The target is a nucleotide pyrophosphohydrolase from a Candidatus Bathyarchaeota archaeon.

Target sequence: MSTLNEAKDKVIELAKRFGWGISREHVATKIFYAIIELGEAGDAWKHRDDKGWLKQELNIVTEEELTEHVAEELIDTIFYCLNGLYCLDPDLDVDKAFDRKWRINLERGRAYVDDREGSMPASHVE

Starting minibinder, 74 residues: SRLRRRIKYLLAAIDIFGVDPDAVRTAVRDVLRDFGKEKNGNVVDVEDLDEFLKDMSIEELKEVAKELLKEVKR

Co-folded model of the target and the binder:
């Protein structure tokens, strides 16, 4: 099982090989490219029932091809996010950051469930 | 075409989000490089593209992308 730190290290190894930016000044570029890749994933999925569009724009014919394409765009997004995290802070322990967010989100989900059982409005986030 | 879609997403991202000019310049450079490969089969020198774009504002960079969109095949 690979960790997020291991995935980040692979992404940075690739960036070093091809001379892609990995310093703090490149944070905005990685965020911008992640947004673009998400747009590509969303556009493909939005057209999931439009066979003509999928064939013409993406050369996608089968559901398996569509699934693979969307997954690849989401993986590209993850690549840019991991690179962006390194650009932001090369010493960041990504697994620890993920676990912290996981625990926060777990507590948020519990509060949401409790509010619904108590008939409280779900008008606040967190 | 893939390049045409890339330019459209680039332009959309600029309009929706406040973006760093250096990120926009990099994205436009990469699109110009890819266009040169498609049209002429030539690898365009990244440093020449960086020099061409280096002092452009976001609005000037948008115009480059819009003009390029007119040249890219559907």
């Amino acid at each position: 099982m690979s960790t997020l730190n291991e995935a980040k290290d692979k992404v940075i190894e690739l960036a070093k090989r091809f001379g892609w930016g990995i310093s703090r000044e490149h944070v905005a570029t990685k965020i911008f490219y992640a947004i673009i890749e998400l747009g590509e994933a969303g556009d493909a999925w939005k057209h999931r029932d439009d066979k003509g569009w999928l064939k013409q724009e993406l050369n996608i014919v089968t559901e398996e091809e569509l699934t693979e394409h969307v997954a690849e765009e989401l993986i590209d997004t993850i690549f840019y996010c991991l690179n962006g995290l390194y650009c932001l802070d090369p010493d960041l322990d990504v697994d620890k950051a993920f676990d912290r967010k996981w625990r926060i989100n777990l507590e948020r989900g519990r509060a949401y469930v409790d509010d619904r059982e108590g008939s409280m409005p779900a008008s606040h986030v967190e | 075409s893939r390049l045409r879609r890339r330019i459209k997403y680039l332009l959309a991202a600029i309009d929706i989000f406040g973006v760093d000019p250096d990120a926009v310049r990099t994205a436009v450079r990469d699109v110009l490089r890819d266009f040169g490969k498609e049209k002429n089969g030539n690898v365009v020198d990244v440093e020449d593209l960086d020099e061409f774009l280096k002092d452009m504002s976001i609005e000037e960079l948008k115009e480059v992308a819009k003009e390029l969109l007119k040249e890219v095949k559907r």

The target's largely helical site runs from a nonpolar patch around Phe32, Ile35 and Ile36 to the acidic Glu37, Glu40, Asp43 and Glu57. Two binder helices face it. All structures and binding effects here, however plausible, are computed rather than measured. Each design is made from and compared with the working design, the best so far.

Problem: Would you expect Leu10Met to help this binder engage the target?

Solution: Yes, it is predicted to help. Like leucine, this first-helix methionine rests on target Phe32. Its flexibility may let the helix settle, since binder Ile14 now reaches Phe32 and binder Arg5 pairs with target Glu40. Met10 is kept.

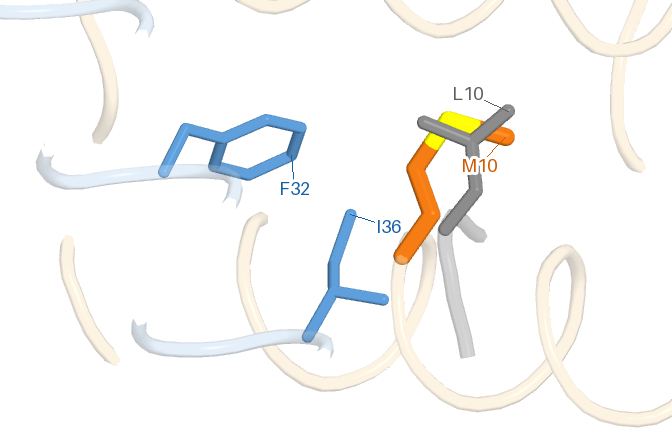
Leu10Met beside target Phe32 and Ile36, with the old side chain gray, the new one orange and target residues blue. Here and below, any dashes link polar atoms that lie close in one sampled model; the description keeps to bonds found in a majority of the models.

Problem: Is the Ile14Phe variant worse at binding than the working design?

Solution: Yes, it is predicted to be worse. Ile14, in the first helix, touches target Phe32. A rigid ring may crowd that spot, but the variant cannot be placed reliably. Ile14 stays.

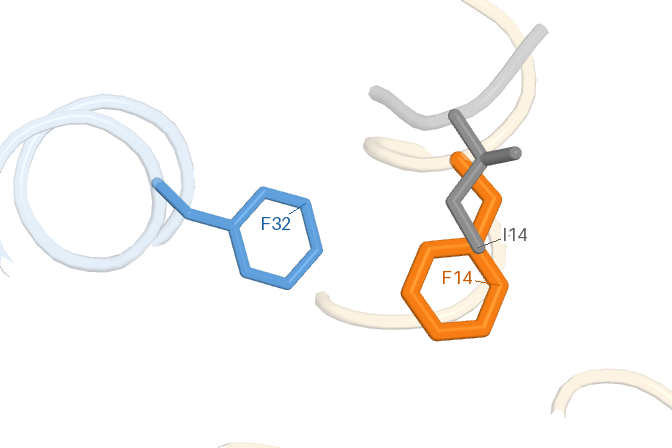
Ile14Phe beside target Phe32.

Problem: After Tyr9Asn/Phe17Trp, how well does this binder bind?

Solution: Less well than before, the prediction suggests. On the first helix, Tyr9 covers target Gly39 and Glu40 and hydrogen-bonds to Asp43, while Phe17 meets target Ile35. Asparagine shortens one side chain and tryptophan enlarges the other, but the resulting arrangement is uncertain and neither can be singled out. Both are dropped.

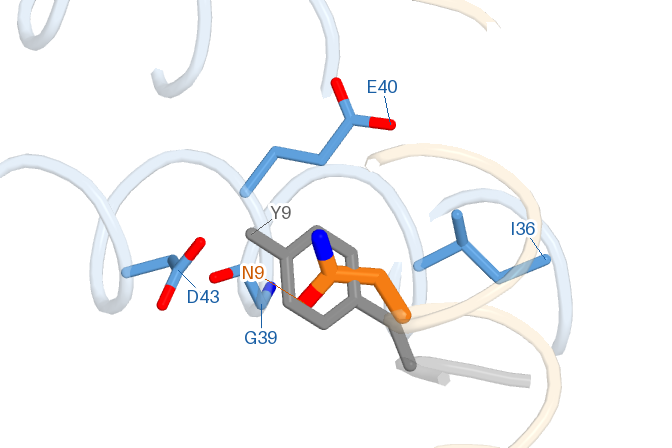
Tyr9Asn beside target Ile36, Gly39, Glu40 and Asp43.

Problem: True or false: the Ala23Asp variant binds less tightly than the working design.

Solution: True, predicted binding is far weaker. Ala23, in the second helix, nestles against target Ala28, Thr29 and Phe32. No dependable placement emerges, but burying a larger, charged group there is probably costly. Ala23 stays.

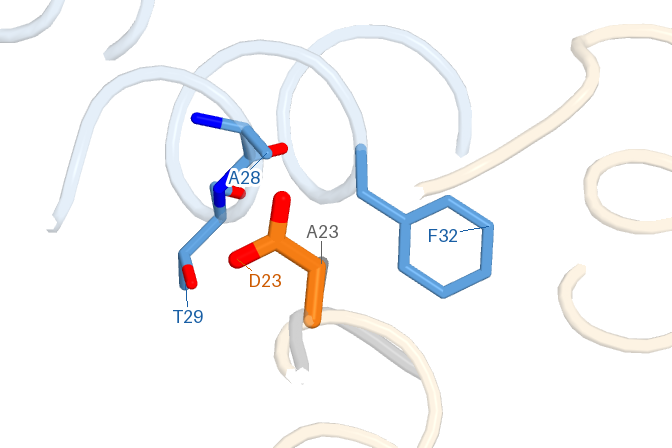
Ala23Asp, overlaid on the working design's pose, beside target Ala28, Thr29 and Phe32.

Problem: Would you expect Ser1Arg/Tyr9His to help engagement?

Solution: No, it is predicted to hinder it. The terminal Ser1 grazes target Glu57, whereas arginine finds no lasting partner. His9 hydrogen-bonds to target Glu40 and Asp43 but loses tyrosine's packing against Gly39 and Asp43. That loss may outweigh a new contact between binder Met10 and target Ile36, though either substitution could be responsible. Neither is kept.

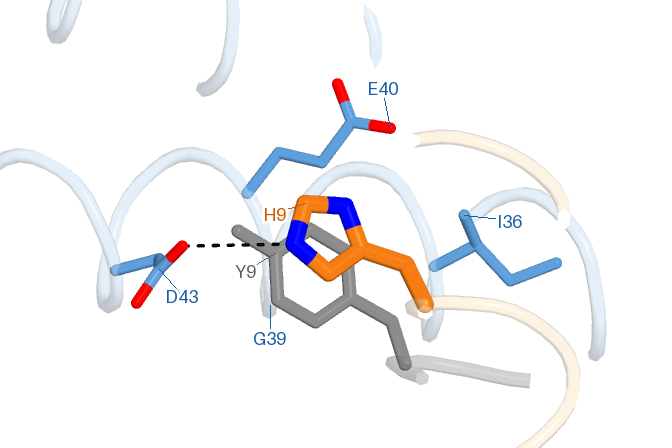
Tyr9His beside target Ile36, Gly39, Glu40 and Asp43.

Problem: Is the Phe17Ile variant worse at binding than the working design?

Solution: No, it is predicted to be about equivalent. Binder position 17 loses its hold on target Ile35, and Arg5 its salt bridge to target Glu40, while Met10 gains target Ile36, perhaps in compensation. Phe17 stays.

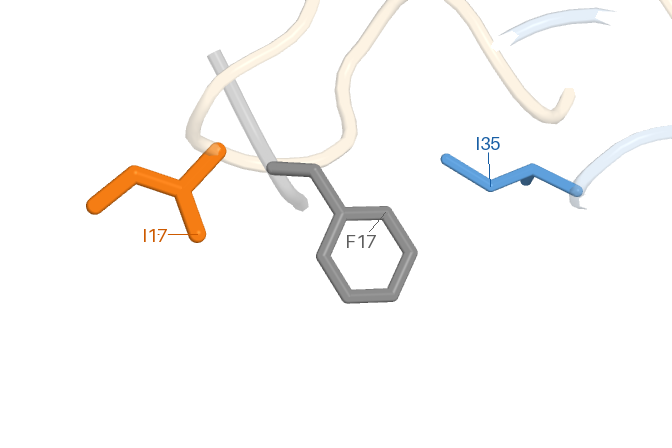
Phe17Ile beside target Ile35.

Problem: After Arg2Lys/Ala23Gly, how well does this binder bind?

Solution: It is expected to bind less well. Arg2, opening the first helix, brushes target Glu40; lysine makes no consistent contact, and binder Arg5 loses its bridge to Glu40. Without alanine's methyl, Gly23 only skims target Ala28, Thr29 and Phe32. Lost packing is a plausible cause, though not isolated. Both are dropped.

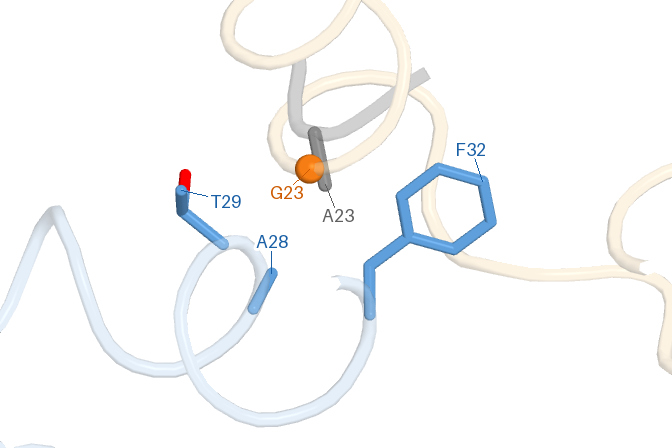
Ala23Gly beside target Ala28, Thr29 and Phe32.

Problem: True or false: the Ala13Asn/Asp30Lys variant binds less tightly than the working design.

Solution: True, it is predicted to bind much less tightly. First-helix Ala13 touches target Phe32, and second-helix Asp30 hydrogen-bonds to target Tyr33. A polar amide may suit Phe32 poorly, and charged lysine cannot accept a hydrogen bond, but the variant's geometry is too uncertain to confirm either idea. Neither is kept.

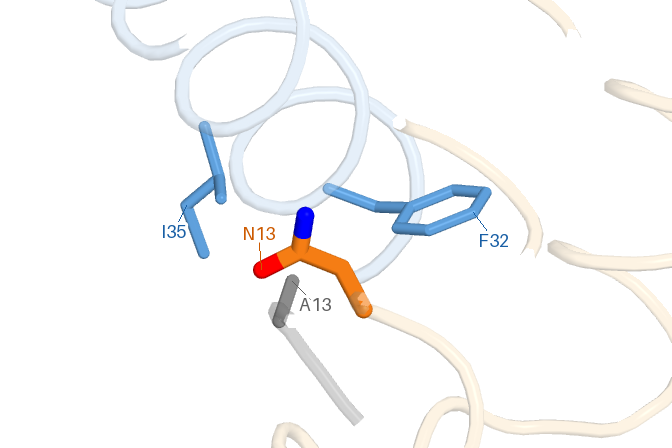
Ala13Asn beside target Phe32 and Ile35.

Problem: Would you expect Val19Phe/Ala27Gly to help engagement?

Solution: Yes, modelled engagement improves. From the loop between the helices, Val19 reaches only target Phe32, while phenylalanine adds Ile31 and Ile35. In the second helix, Gly27 gives up most of alanine's contact with target Phe32 and Tyr33. Wider nonpolar coverage may explain the gain, but credit belongs to the pair, and both are kept.

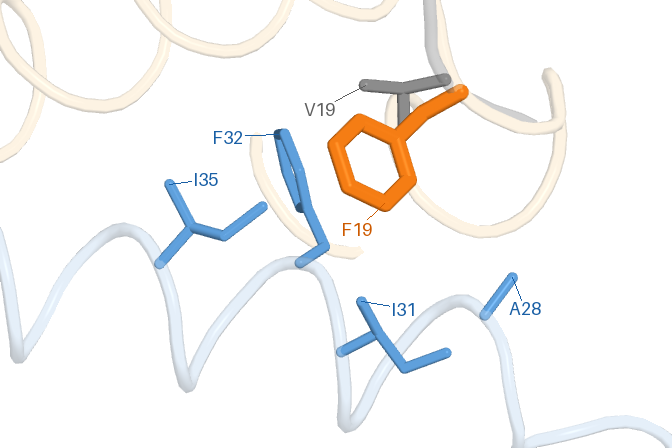
Val19Phe beside target Ala28, Ile31, Phe32 and Ile35.

Problem: Is the Asp22Leu variant worse at binding than the working design?

Solution: No, predicted binding is similar. Asp22, early in the second helix, hardly meets target Thr29. Leucine lies against target Glu25, a charged partner that probably offers it little. Asp22 stays.

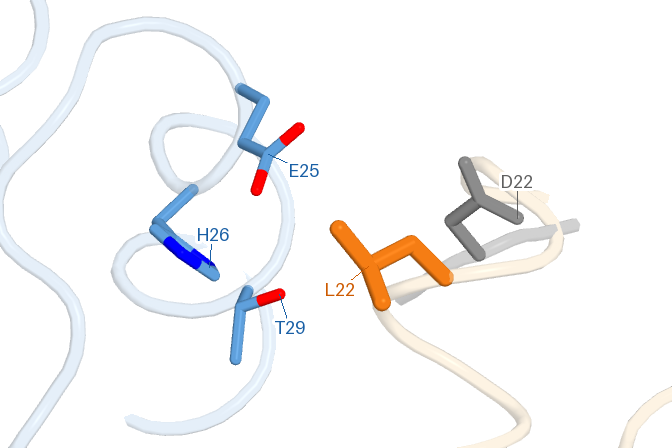
Asp22Leu beside target Glu25, His26 and Thr29.

Problem: After Ala13Val, how well does this binder bind?

Solution: Better than before, by prediction. Valine retains the contact with target Phe32 and extends to Ile35, probably filling nonpolar space that alanine leaves open. Val13 joins the working design.

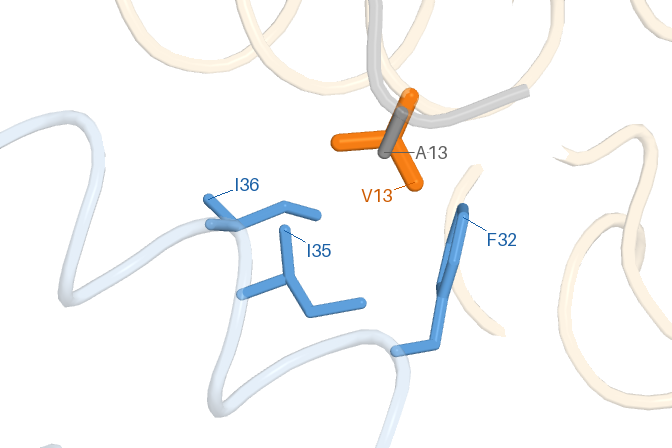
Ala13Val beside target Phe32, Ile35 and Ile36.

Problem: True or false: the Arg6Val variant binds less tightly than the working design.

Solution: True, computed binding is far weaker. First-helix Arg6 lies along target Ile36 and Glu40 and forms a salt bridge with Glu37. Valine retains only Ile36, which binder Met10 now loses. Binder Arg2 picks up Glu37 without rescuing the design, suggesting that position 6 needs both reach and charge. Arg6 stays.

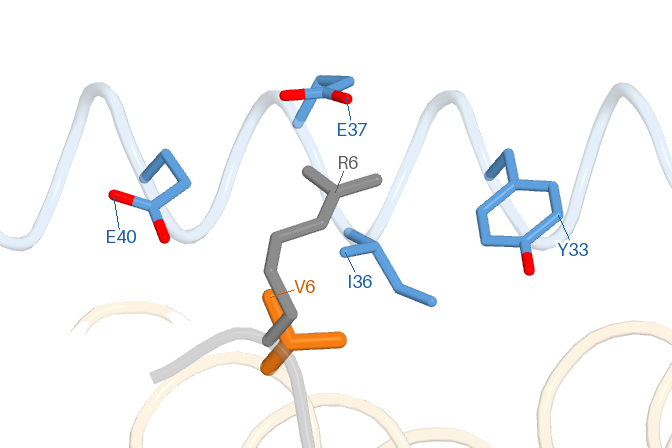
Arg6Val beside target Tyr33, Ile36, Glu37 and Glu40.

Problem: Would you expect Tyr9Ile/Asp20Pro to help engagement?

Solution: Yes, the prediction improves. Ile9 loses tyrosine's hydrogen bond but still covers target Ile36, Gly39, Glu40 and Asp43. Pro20 touches target Ala28, as aspartate does, and may stiffen the loop. Elsewhere, binder Ser1 and Arg2 gain backbone hydrogen bonds with target Glu57, and Arg2 bonds to the backbone of target Leu58, while binder Arg5 loses its polar links to Glu40 and Glu57. The substitutions' effects cannot be separated, and both are kept.

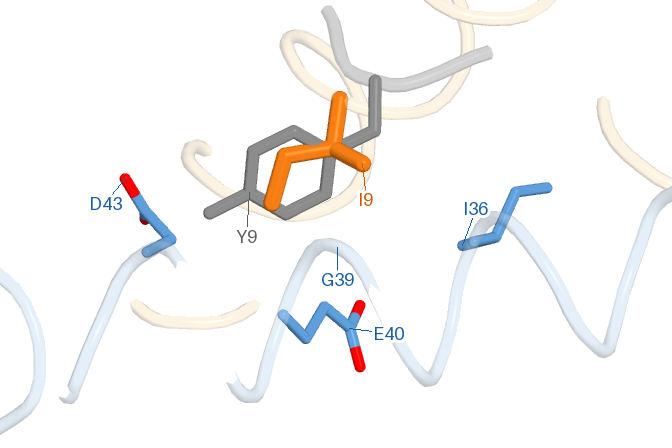
Tyr9Ile beside target Ile36, Gly39, Glu40 and Asp43.

Problem: Is the Arg2Lys variant worse at binding than the working design?

Solution: No, it is modelled as roughly equivalent. Lysine keeps arginine's charge and its contact with target His69, but not its links to Glu57 and Leu58. The contacts do not explain this tolerance. Arg2 stays.

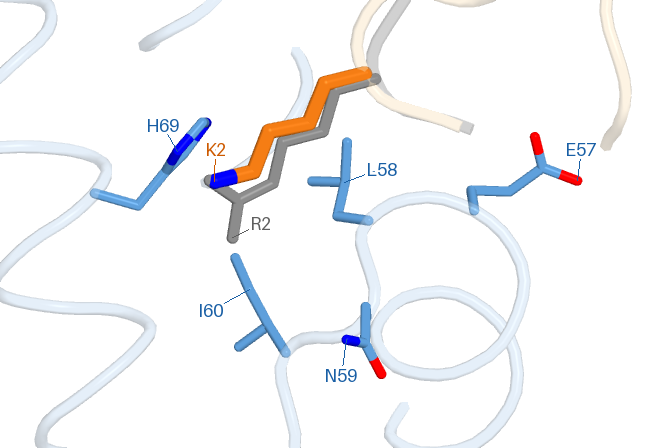
Arg2Lys beside target Glu57, Leu58, Asn59, Ile60 and His69.

Problem: After Arg5Trp/Ile9Tyr, how well does this binder bind?

Solution: It is expected to bind far less well. First-helix Arg5 pairs with target Asp43 and leans on Trp53, Glu57 and Leu58. Tryptophan instead takes Gly39, Glu40 and Asp43, previously under binder Ile9, while Tyr9 shifts toward target Ile35 and bonds to its backbone. Binder Arg2 gains salt bridges with Glu40 and Asp43, but the amino terminus loses its bonds to Glu57 and Leu58. Since earlier working designs accommodate Tyr9, the two rings may be competing for space. Both are dropped.

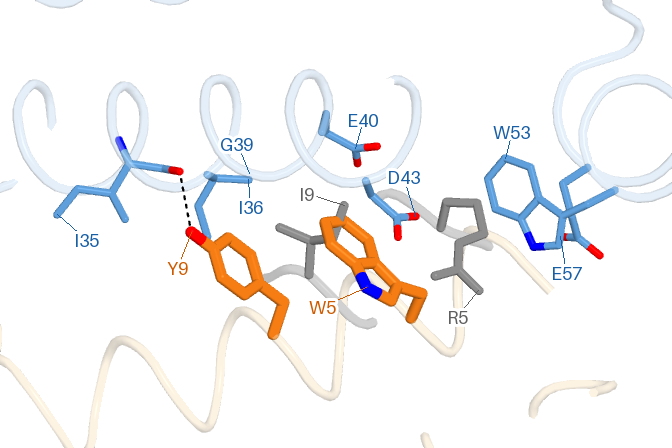
Arg5Trp/Ile9Tyr beside target Ile35, Ile36, Gly39, Glu40, Asp43, Trp53 and Glu57.

Problem: True or false: the Asp30Ile variant binds less tightly than the working design.

Solution: True, and the predicted loss is large. Isoleucine replaces the hydrogen bond to target Tyr33 with nonpolar contact, and binder Arg2 leaves target His69. Binder Gly27 gains a backbone bond to Tyr33 and Val13 reaches target Ile36, but these apparently cannot make up for the carboxylate. Asp30 stays.

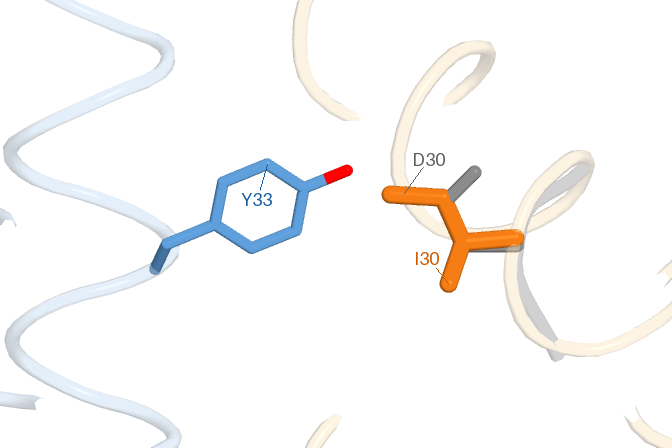
Asp30Ile beside target Tyr33.

The best design overall carries Tyr9Ile/Leu10Met/Ala13Val/Val19Phe/Asp20Pro/Ala27Gly. It is predicted to bind far better than the start, with a confidently modelled interface.

Final sequence: SRLRRRIKIMLAVIDIFGFPPDAVRTGVRDVLRDFGKEKNGNVVDVEDLDEFLKDMSIEELKEVAKELLKEVKR

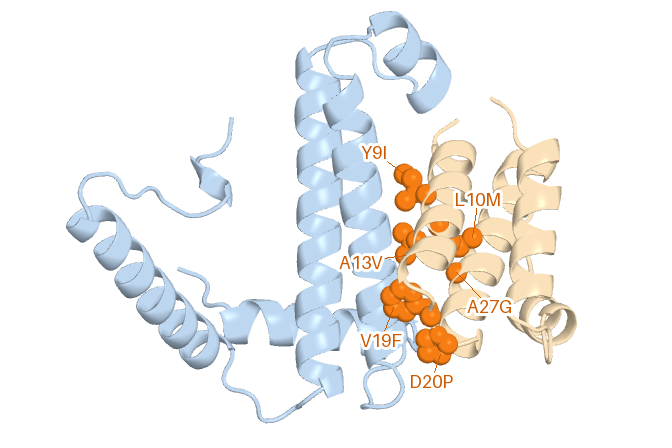
The final complex, with the target pale blue, the binder pale orange and substituted side chains as orange spheres.

The predictions favor a binder that covers target Phe32, Ile35 and Ile36 with well-fitted nonpolar side chains. Met10 and Val13 each help alone, while Phe19 with Gly27 and Ile9 with Pro20 help as pairs. Size matters: position 14 prefers isoleucine to phenylalanine, and position 23 does best with alanine among the residues tried.

Around that patch, they favor long, positive Arg6 against target Glu37 and Glu40, and a hydrogen-bond acceptor, Asp30, against target Tyr33. Binder positions 2, 17 and 22 show some latitude. They disfavor a negative charge at 23, branched nonpolar replacements at 6 or 30, and large rings at 5 and 9 together. Smaller polar residues at 9 and asparagine at 13 also look unpromising, though they appear only alongside other substitutions.